Q: What surface of the target does this minibinder cover?

A: The target is a Streptomyces transposase family protein, possibly just one domain of it. The binder covers a stretch of strands and neighboring loops, where arginines lie among aromatic and aliphatic side chains. All structures and binding effects here come from computation, not measurement.

Q: Take this target: MEEVVLRLKELLFPSIANMAVLSVDVSIAVVRVDAKCTTAGAACPERGAWSARVHSSYLRFPADVPTAGRRVVLELRVRRFRCGTTLCRRRTFVEQISGLIRRHGQRTERLRSTLAALGLALAGRAGARLATVLGVSVSRSTVLRLVNALPEPK

And this starting binder: GELERRANREIGARVLSSGIDVANDELEEDDVSEEEREAIRRFRRRARRTRRRIRRGEDISRRRLRRLRRAFDRTGDLPFRDDFEYFLELMQ

Co-folded model of the target and the binder:
């Protein structure tokens, strides 16, 4: 059982080091992946002060790339840490899992990249149609916004 | 279909629970004005009520969703907007 969960993490998120998959729940319409960050603490984004003092935690629900035509939602438990210095304006901050999701992001980084690639190749309307066929409901304007957020090539 | 609607409502209740947790955490910060605090409390109250209705199997009217959105919009900087938009998509 433990080995199967480890294989699922490596299958689903091979390039993300600091996360664990806890379970996968498959329904007719959606695959829900329960996950958490595995680091002992996190660095405050304001001043870099390290903290292992967990204040609280809550779930995030970013969308991820579809699997076998099913929509995928990541139920990601994120921890809020108490900042280790009194110099910061805020007393707490939320951990980030590098490469997985932007701060407060609605979609995983790889889904964002996939949608932007579709928009770049097909433009917004066709890109959105193809995304929908593949299992991601997204508007034309969202696809165009994601294309416009891409860094400009040199 | 009906199975997808049930799943969406179940997930929606979980999303609202997250919003309530975020609201509780924000209310503990010292740099939140009294005006902001009241807006956050109002959102939390409406979110709790909406979650209860979902858990009882009730349909959530467009009017209730609009009230919840207005309450959320008044919170300003509450770090829950993307998940709240997801919640609204689930309820459509």
């Amino acid at each position: 059982m433990e080995e199967v969960v480890l294989r699922l993490k490596e299958l689903l998120f091979p390039s993300i080091a600091n996360m664990a998959v806890l379970s996968v729940d498959v329904s007719i319409a959606v695959v829900r992946v329960d996950a958490k960050c595995t680091t002992a603490g996190a660095a405050c984004p304001e001043r870099g002060a390290w903290s292992a003092r967990v204040h609280s935690s809550y779930l995030r629900f970013p969308a991820d790339v579809p699997t076998a035509g099913r929509r995928v939602v990541l139920e990601l438990r994120v921890r809020r840490f108490r900042c280790g210095t009194t110099l910061c304006r805020r007393r707490t901050f939320v951990e980030q899992i590098s490469g997985l999701i932007r701060r407060h992001g609605q979609r995983t980084e790889r889904l964002r990249s996939t949608l932007a690639a579709l928009g770049l190749a097909l433009a917004g309307r066709a890109g959105a149609r193809l995304a929908t066929v593949l299992g991601v409901s997204v508007s034309r304007s969202t696809v165009l916004r994601l294309v416009n957020a891409l860094p400009e090539p040199k | 279909g009906e199975l997808e609607r049930r799943a969406n409502r179940e997930i929606g209740a979980r999303v609202l629970s997250s919003g309530i947790d975020v609201a509780n955490d924000e209310l503990e910060e010292d740099d939140v004005s009294e005006e902001e605090r009241e807006a956050i409390r109002r959102f939390r109250r409406r979110a709790r009520r909406t979650r209860r209705r979902i858990r009882r199997g009730e349909d959530i009217s467009r009017r209730r969703l609009r009230r919840l959105r207005r309450a959320f919009d008044r919170t300003g900087d509450l770090p829950f907007r993307d998940d709240f938009e997801y919640f609204l998509e689930l309820m459509q």

How do they meet?

A: The binder's helix 1 runs from target A29 past F61 and Y58 to H55. The acidic loop after it meets target R90 and R91, while helix 4 touches R60, F61, H104 and Q106. Each step mutates the baseline, the best design so far, and is compared with it.

Q: What does E26D do in helix 1?

A: Predicted affinity is much higher, and this becomes the baseline. The shorter acid trades a salt bridge with target R90 for one with R80, which binder D25 gives up. Binder E29 gains a hydrogen bond and packing with target H55, though D30 loses its bridge to target R91. The gain may reflect this wider rearrangement.

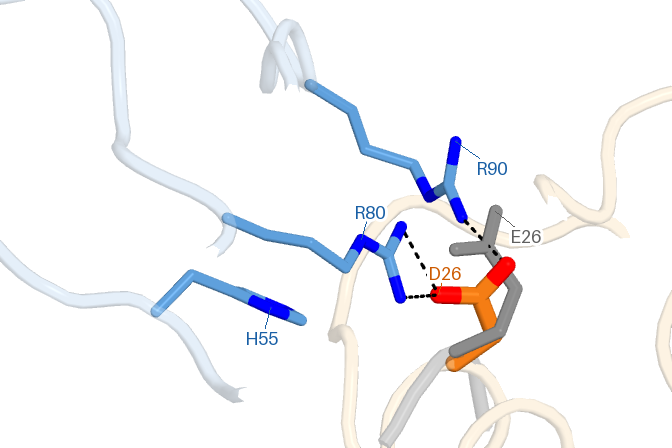
E26D near target H55, R80 and R90, with the old binder laid onto the new pose, the old side chain gray, the new one orange and target residues blue. Here and below, any dashes link polar atoms that lie close in one sampled model; a bond that most other predictions lack is treated as absent in the text.

Q: How about N8T/V32S?

A: The pair is predicted to be very damaging, and the binder no longer finds a reliable placement. N8, in helix 1, hydrogen bonds to target R71, which threonine may be too short to reach. Binder V32, in the loop, has no consistent target contact, but its share of the harm cannot be separated.

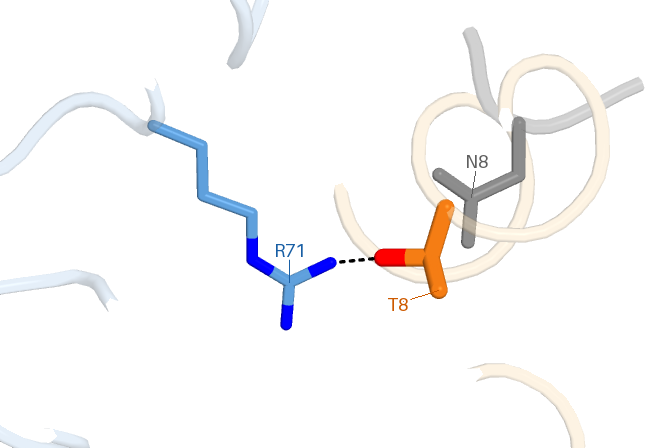
N8T with target R71.

Q: And E29Y, in that loop?

A: It is expected to be a much weaker binder. E29 hydrogen bonds to target H55, packs against it and forms a salt bridge with target R82. Tyrosine still touches both, without the bridge, while distant binder I11 loses target V30. Perhaps the large ring shifts the binder's seating.

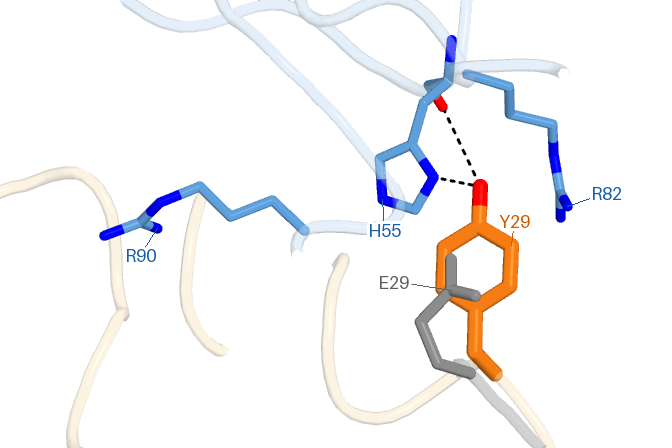
E29Y among target H55, R82 and R90.

Q: What comes of D25A/D31T/P79L?

A: Together they are predicted to be helpful, and all three join the baseline. In helix 1, D25 packs against target S56, whereas alanine only grazes H55, S56 and R80. In the loop, T31 brushes target R91, where D31 has no lasting contact. In the loop before helix 4, L79 gives up proline's backbone hydrogen bond to target Y58, keeps R80 and reaches V94, a natural hydrophobic partner. This step cannot assign individual credit.

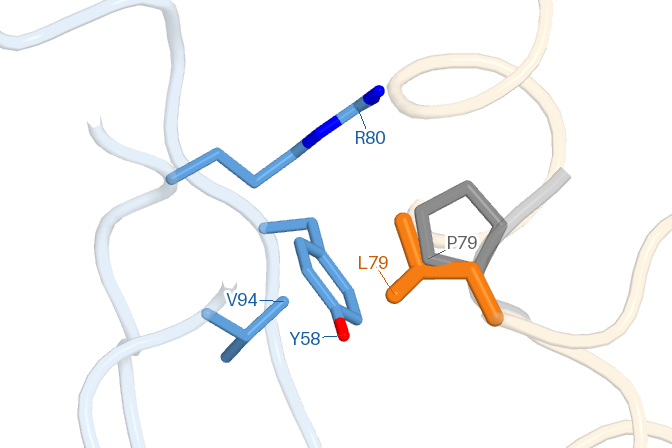
P79L with target Y58, R80 and V94.

Q: What about D82L/E89W in helix 4?

A: That variant is far inferior by the score. Binder D82 lies against target H104 and Q106, with a backbone hydrogen bond to Q106, and leucine retains only the Q106 packing. E89 skims Q106, while tryptophan packs against and hydrogen bonds to target S137, outside the main site. New contacts need not mean a better design.

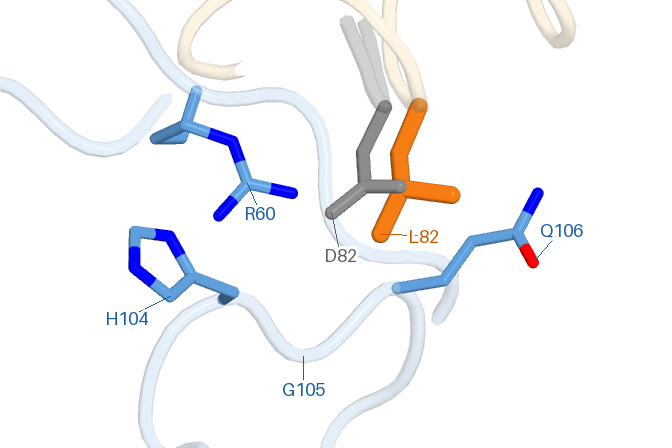
D82L beside target R60, H104, G105 and Q106.

Q: How does A25L fare?

A: It is predicted to be severely harmful. Alanine sits just within reach of target H55, S56 and R80, and with leucine no dependable complex emerges. There is probably too little room for a bulky hydrophobic side chain.

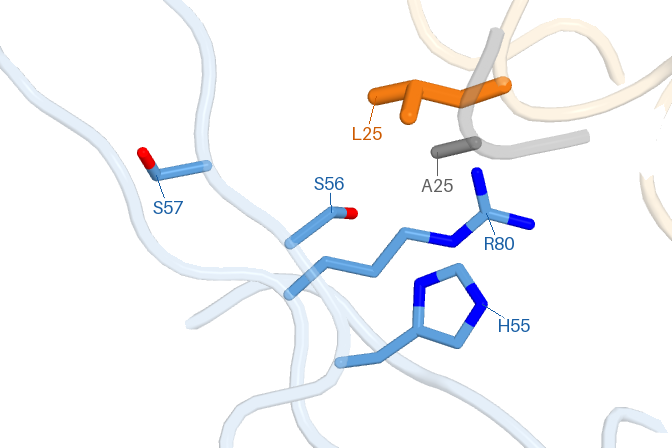
A25L near target H55, S56, S57 and R80.

Q: And D82L by itself?

A: It is predicted to be harmless, with no real gain, so the baseline stays. Leucine packs against both target H104 and Q106, and the lost hydrogen bond seems dispensable. This points to E89W, alone or combined with D82L, as the cause of that pair's drop.

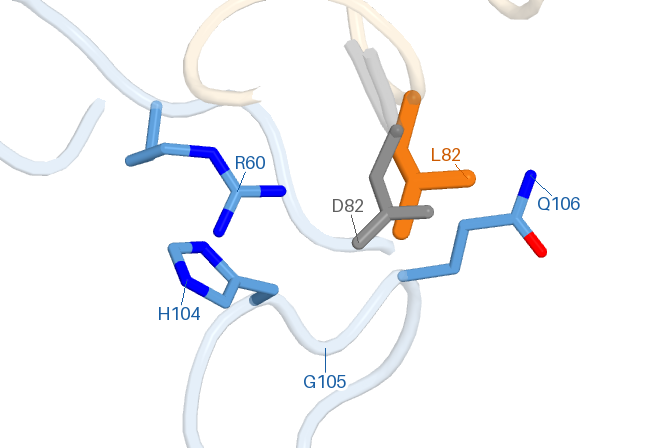
D82L alone, with target R60, H104, G105 and Q106.

Q: What happens with S18V/Y86L?

A: Predicted affinity is far lower, and the binder's position becomes uncertain. S18, in helix 1, hydrogen bonds to the backbone of target L59 and nestles against L59 and F61. Y86, in helix 4, packs against target F61 and hydrogen bonds to R71. Both replacements remove a hydroxyl, and leucine also removes an aromatic ring, so either could be responsible.

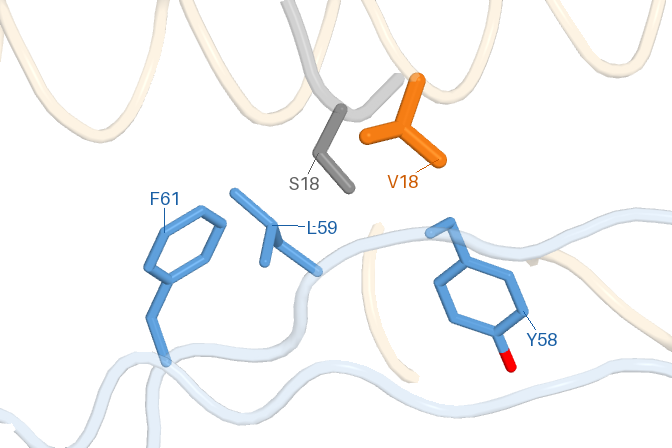
S18V against target Y58, L59 and F61.

Q: What does D21E change?

A: Predicted affinity is essentially unchanged, and the mutation is not kept. In helix 1, D21 hardly meets target S57, while the longer glutamate reaches R77 for a salt bridge. Binder F80 also picks up target Y58. The bridge may add little because water competes for both charges.

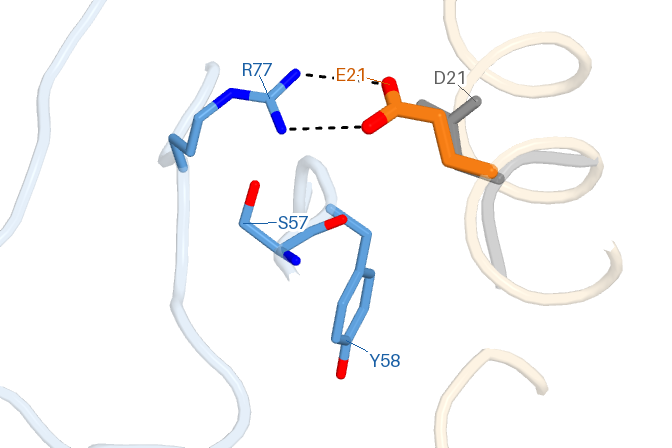
D21E near target S57, Y58 and R77.

Q: How about E29L/D82T?

A: The pair is predicted to be advantageous and enters the baseline. L29 replaces glutamate's hydrogen bond to target H55 and bridge to R82 with packing against H55. T82 still packs against target H104 and Q106, but now hydrogen bonds to the backbone of H104 instead of Q106. Binder A25 gains a backbone hydrogen bond to target H55. Neither mutation is isolated, though position 29 evidently can do without a charge, supporting bulk as tyrosine's problem.

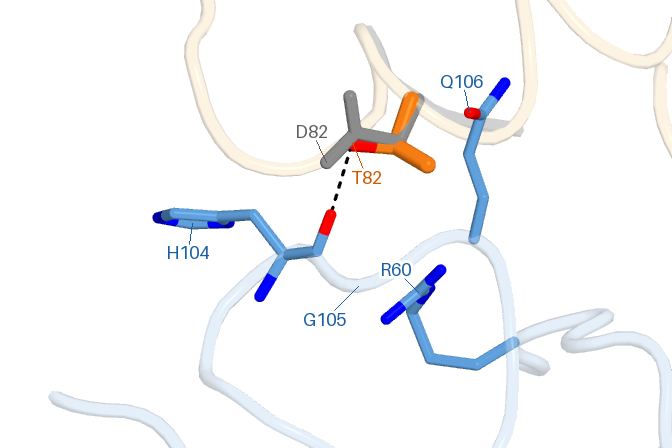
D82T with target R60, H104, G105 and Q106.

Q: And L90V in helix 4?

A: It is predicted to be tolerated, without improving on the baseline. Both side chains only graze target R71, so trimming this one probably matters little. Elsewhere, binder L29 and T31 add contacts around target R90, to no clear benefit.

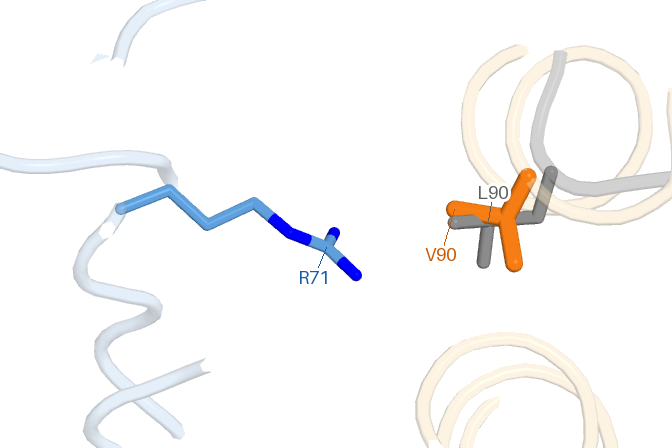
L90V beside target R71.

Q: What does R14K do in helix 1?

A: The variant is level with the baseline by the score and is left aside. Lysine keeps arginine's salt bridge to target E75 and its packing against F61, and adds packing with L59 and E75. It also remains near the like charge of target R32. Similar electrostatics plausibly explain the similar result.

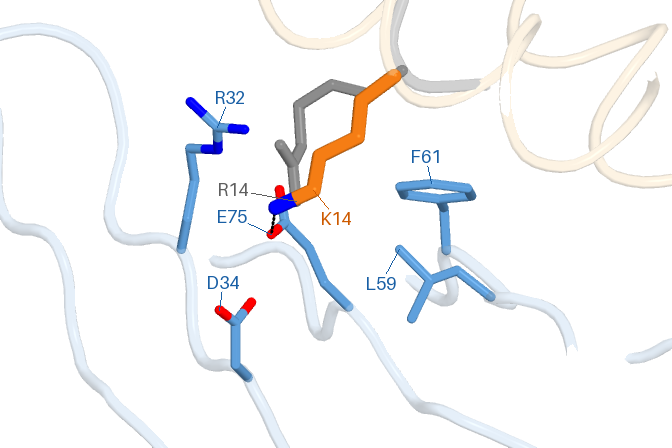
R14K among target R32, D34, L59, F61 and E75.

Q: What about reverting with T31D/L79P?

A: Predicted affinity stays about the same, so T31 and L79 remain. D31 adds a salt bridge and a backbone hydrogen bond to target R91. P79 regains the backbone hydrogen bond to target Y58 but loses packing with Y58 and V94, and binder L78 loses its bond to target H104. This hints that D25A drives the earlier triple's gain, although the baseline now differs and these two changes could offset each other.

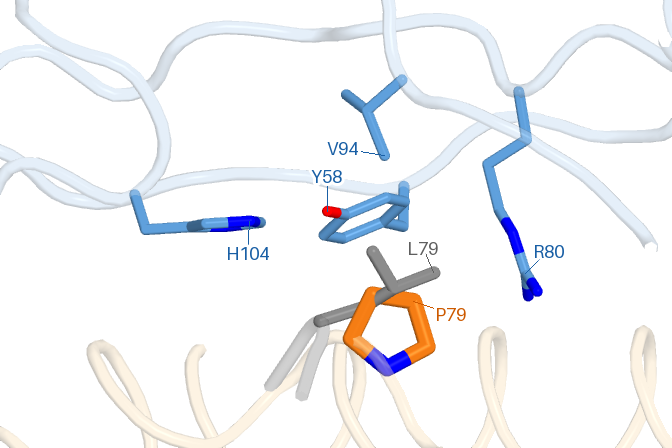
L79P with target Y58, R80, V94 and H104.

Q: How does A25L do on the present baseline?

A: It is again expected to be a far weaker binder, with no trustworthy placement. A25 now lies close enough to target H55 for a backbone hydrogen bond, which reinforces the inference that leucine crowds this spot.

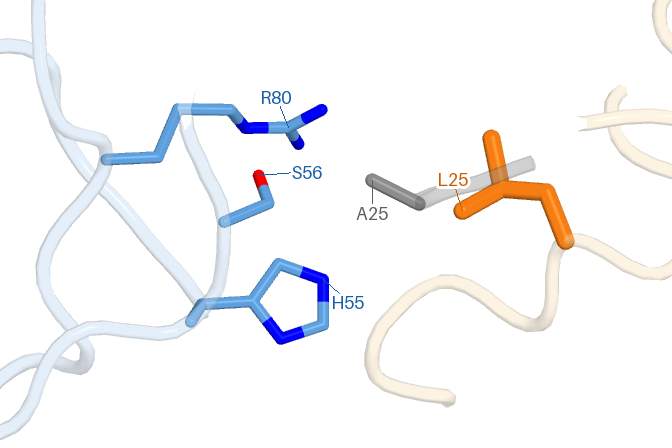
A25L near target H55, S56 and R80, with the variant laid onto the earlier design's pose.

Q: And L3K, at the start of helix 1?

A: It is predicted to be neutral and is not adopted. Lysine packs against target I28 as leucine does, presumably through its hydrocarbon stem. Binder L29 and T31 again add contacts around target R90 without a clear gain.

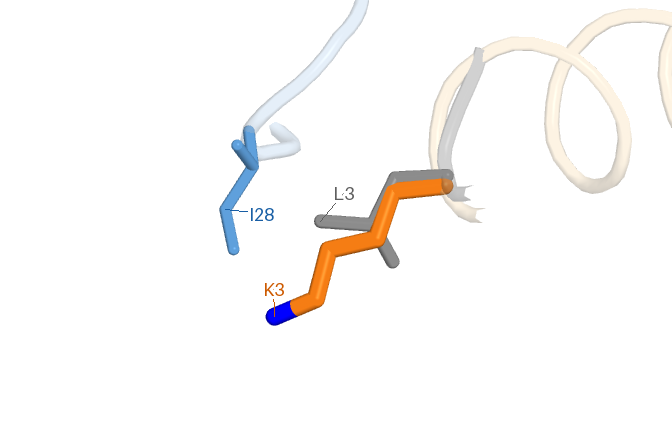
L3K beside target I28.

Q: Which design comes out best?

A: The one carrying D25A/E26D/E29L/D31T/P79L/D82T, which is expected to be a much stronger binder than the start and has a confidently predicted interface.

Its sequence is: GELERRANREIGARVLSSGIDVANADLELDTVSEEEREAIRRFRRRARRTRRRIRRGEDISRRRLRRLRRAFDRTGDLLFRTDFEYFLELMQ

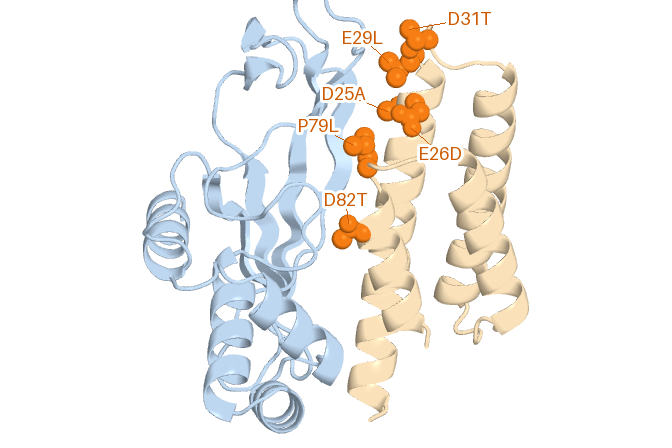
The final complex, with the target pale blue, the binder pale orange and side chains that differ from the start as orange spheres.

Q: What does this target want from a binder?

A: The predictions favor a short acid at binder position 26 for target R80, and a small residue at 25 beside target H55. They favor keeping N8 at target R71, S18 at the L59 backbone and Y86 on F61, though each is changed only within a pair. Binder V15 on target F61, V22 on Y58 and D83 paired with R60 also carry the modelled interface, but go untested.

At binder position 14, either arginine or lysine serves target E75. Leucine at 29 with threonine at 82 is favored as a pair, while positions 3, 21, 31, 79 and 90 allow some variation. The predictions argue against leucine at 25, tyrosine at 29 and probably tryptophan at 89, and against assuming that an extra salt bridge will improve a design.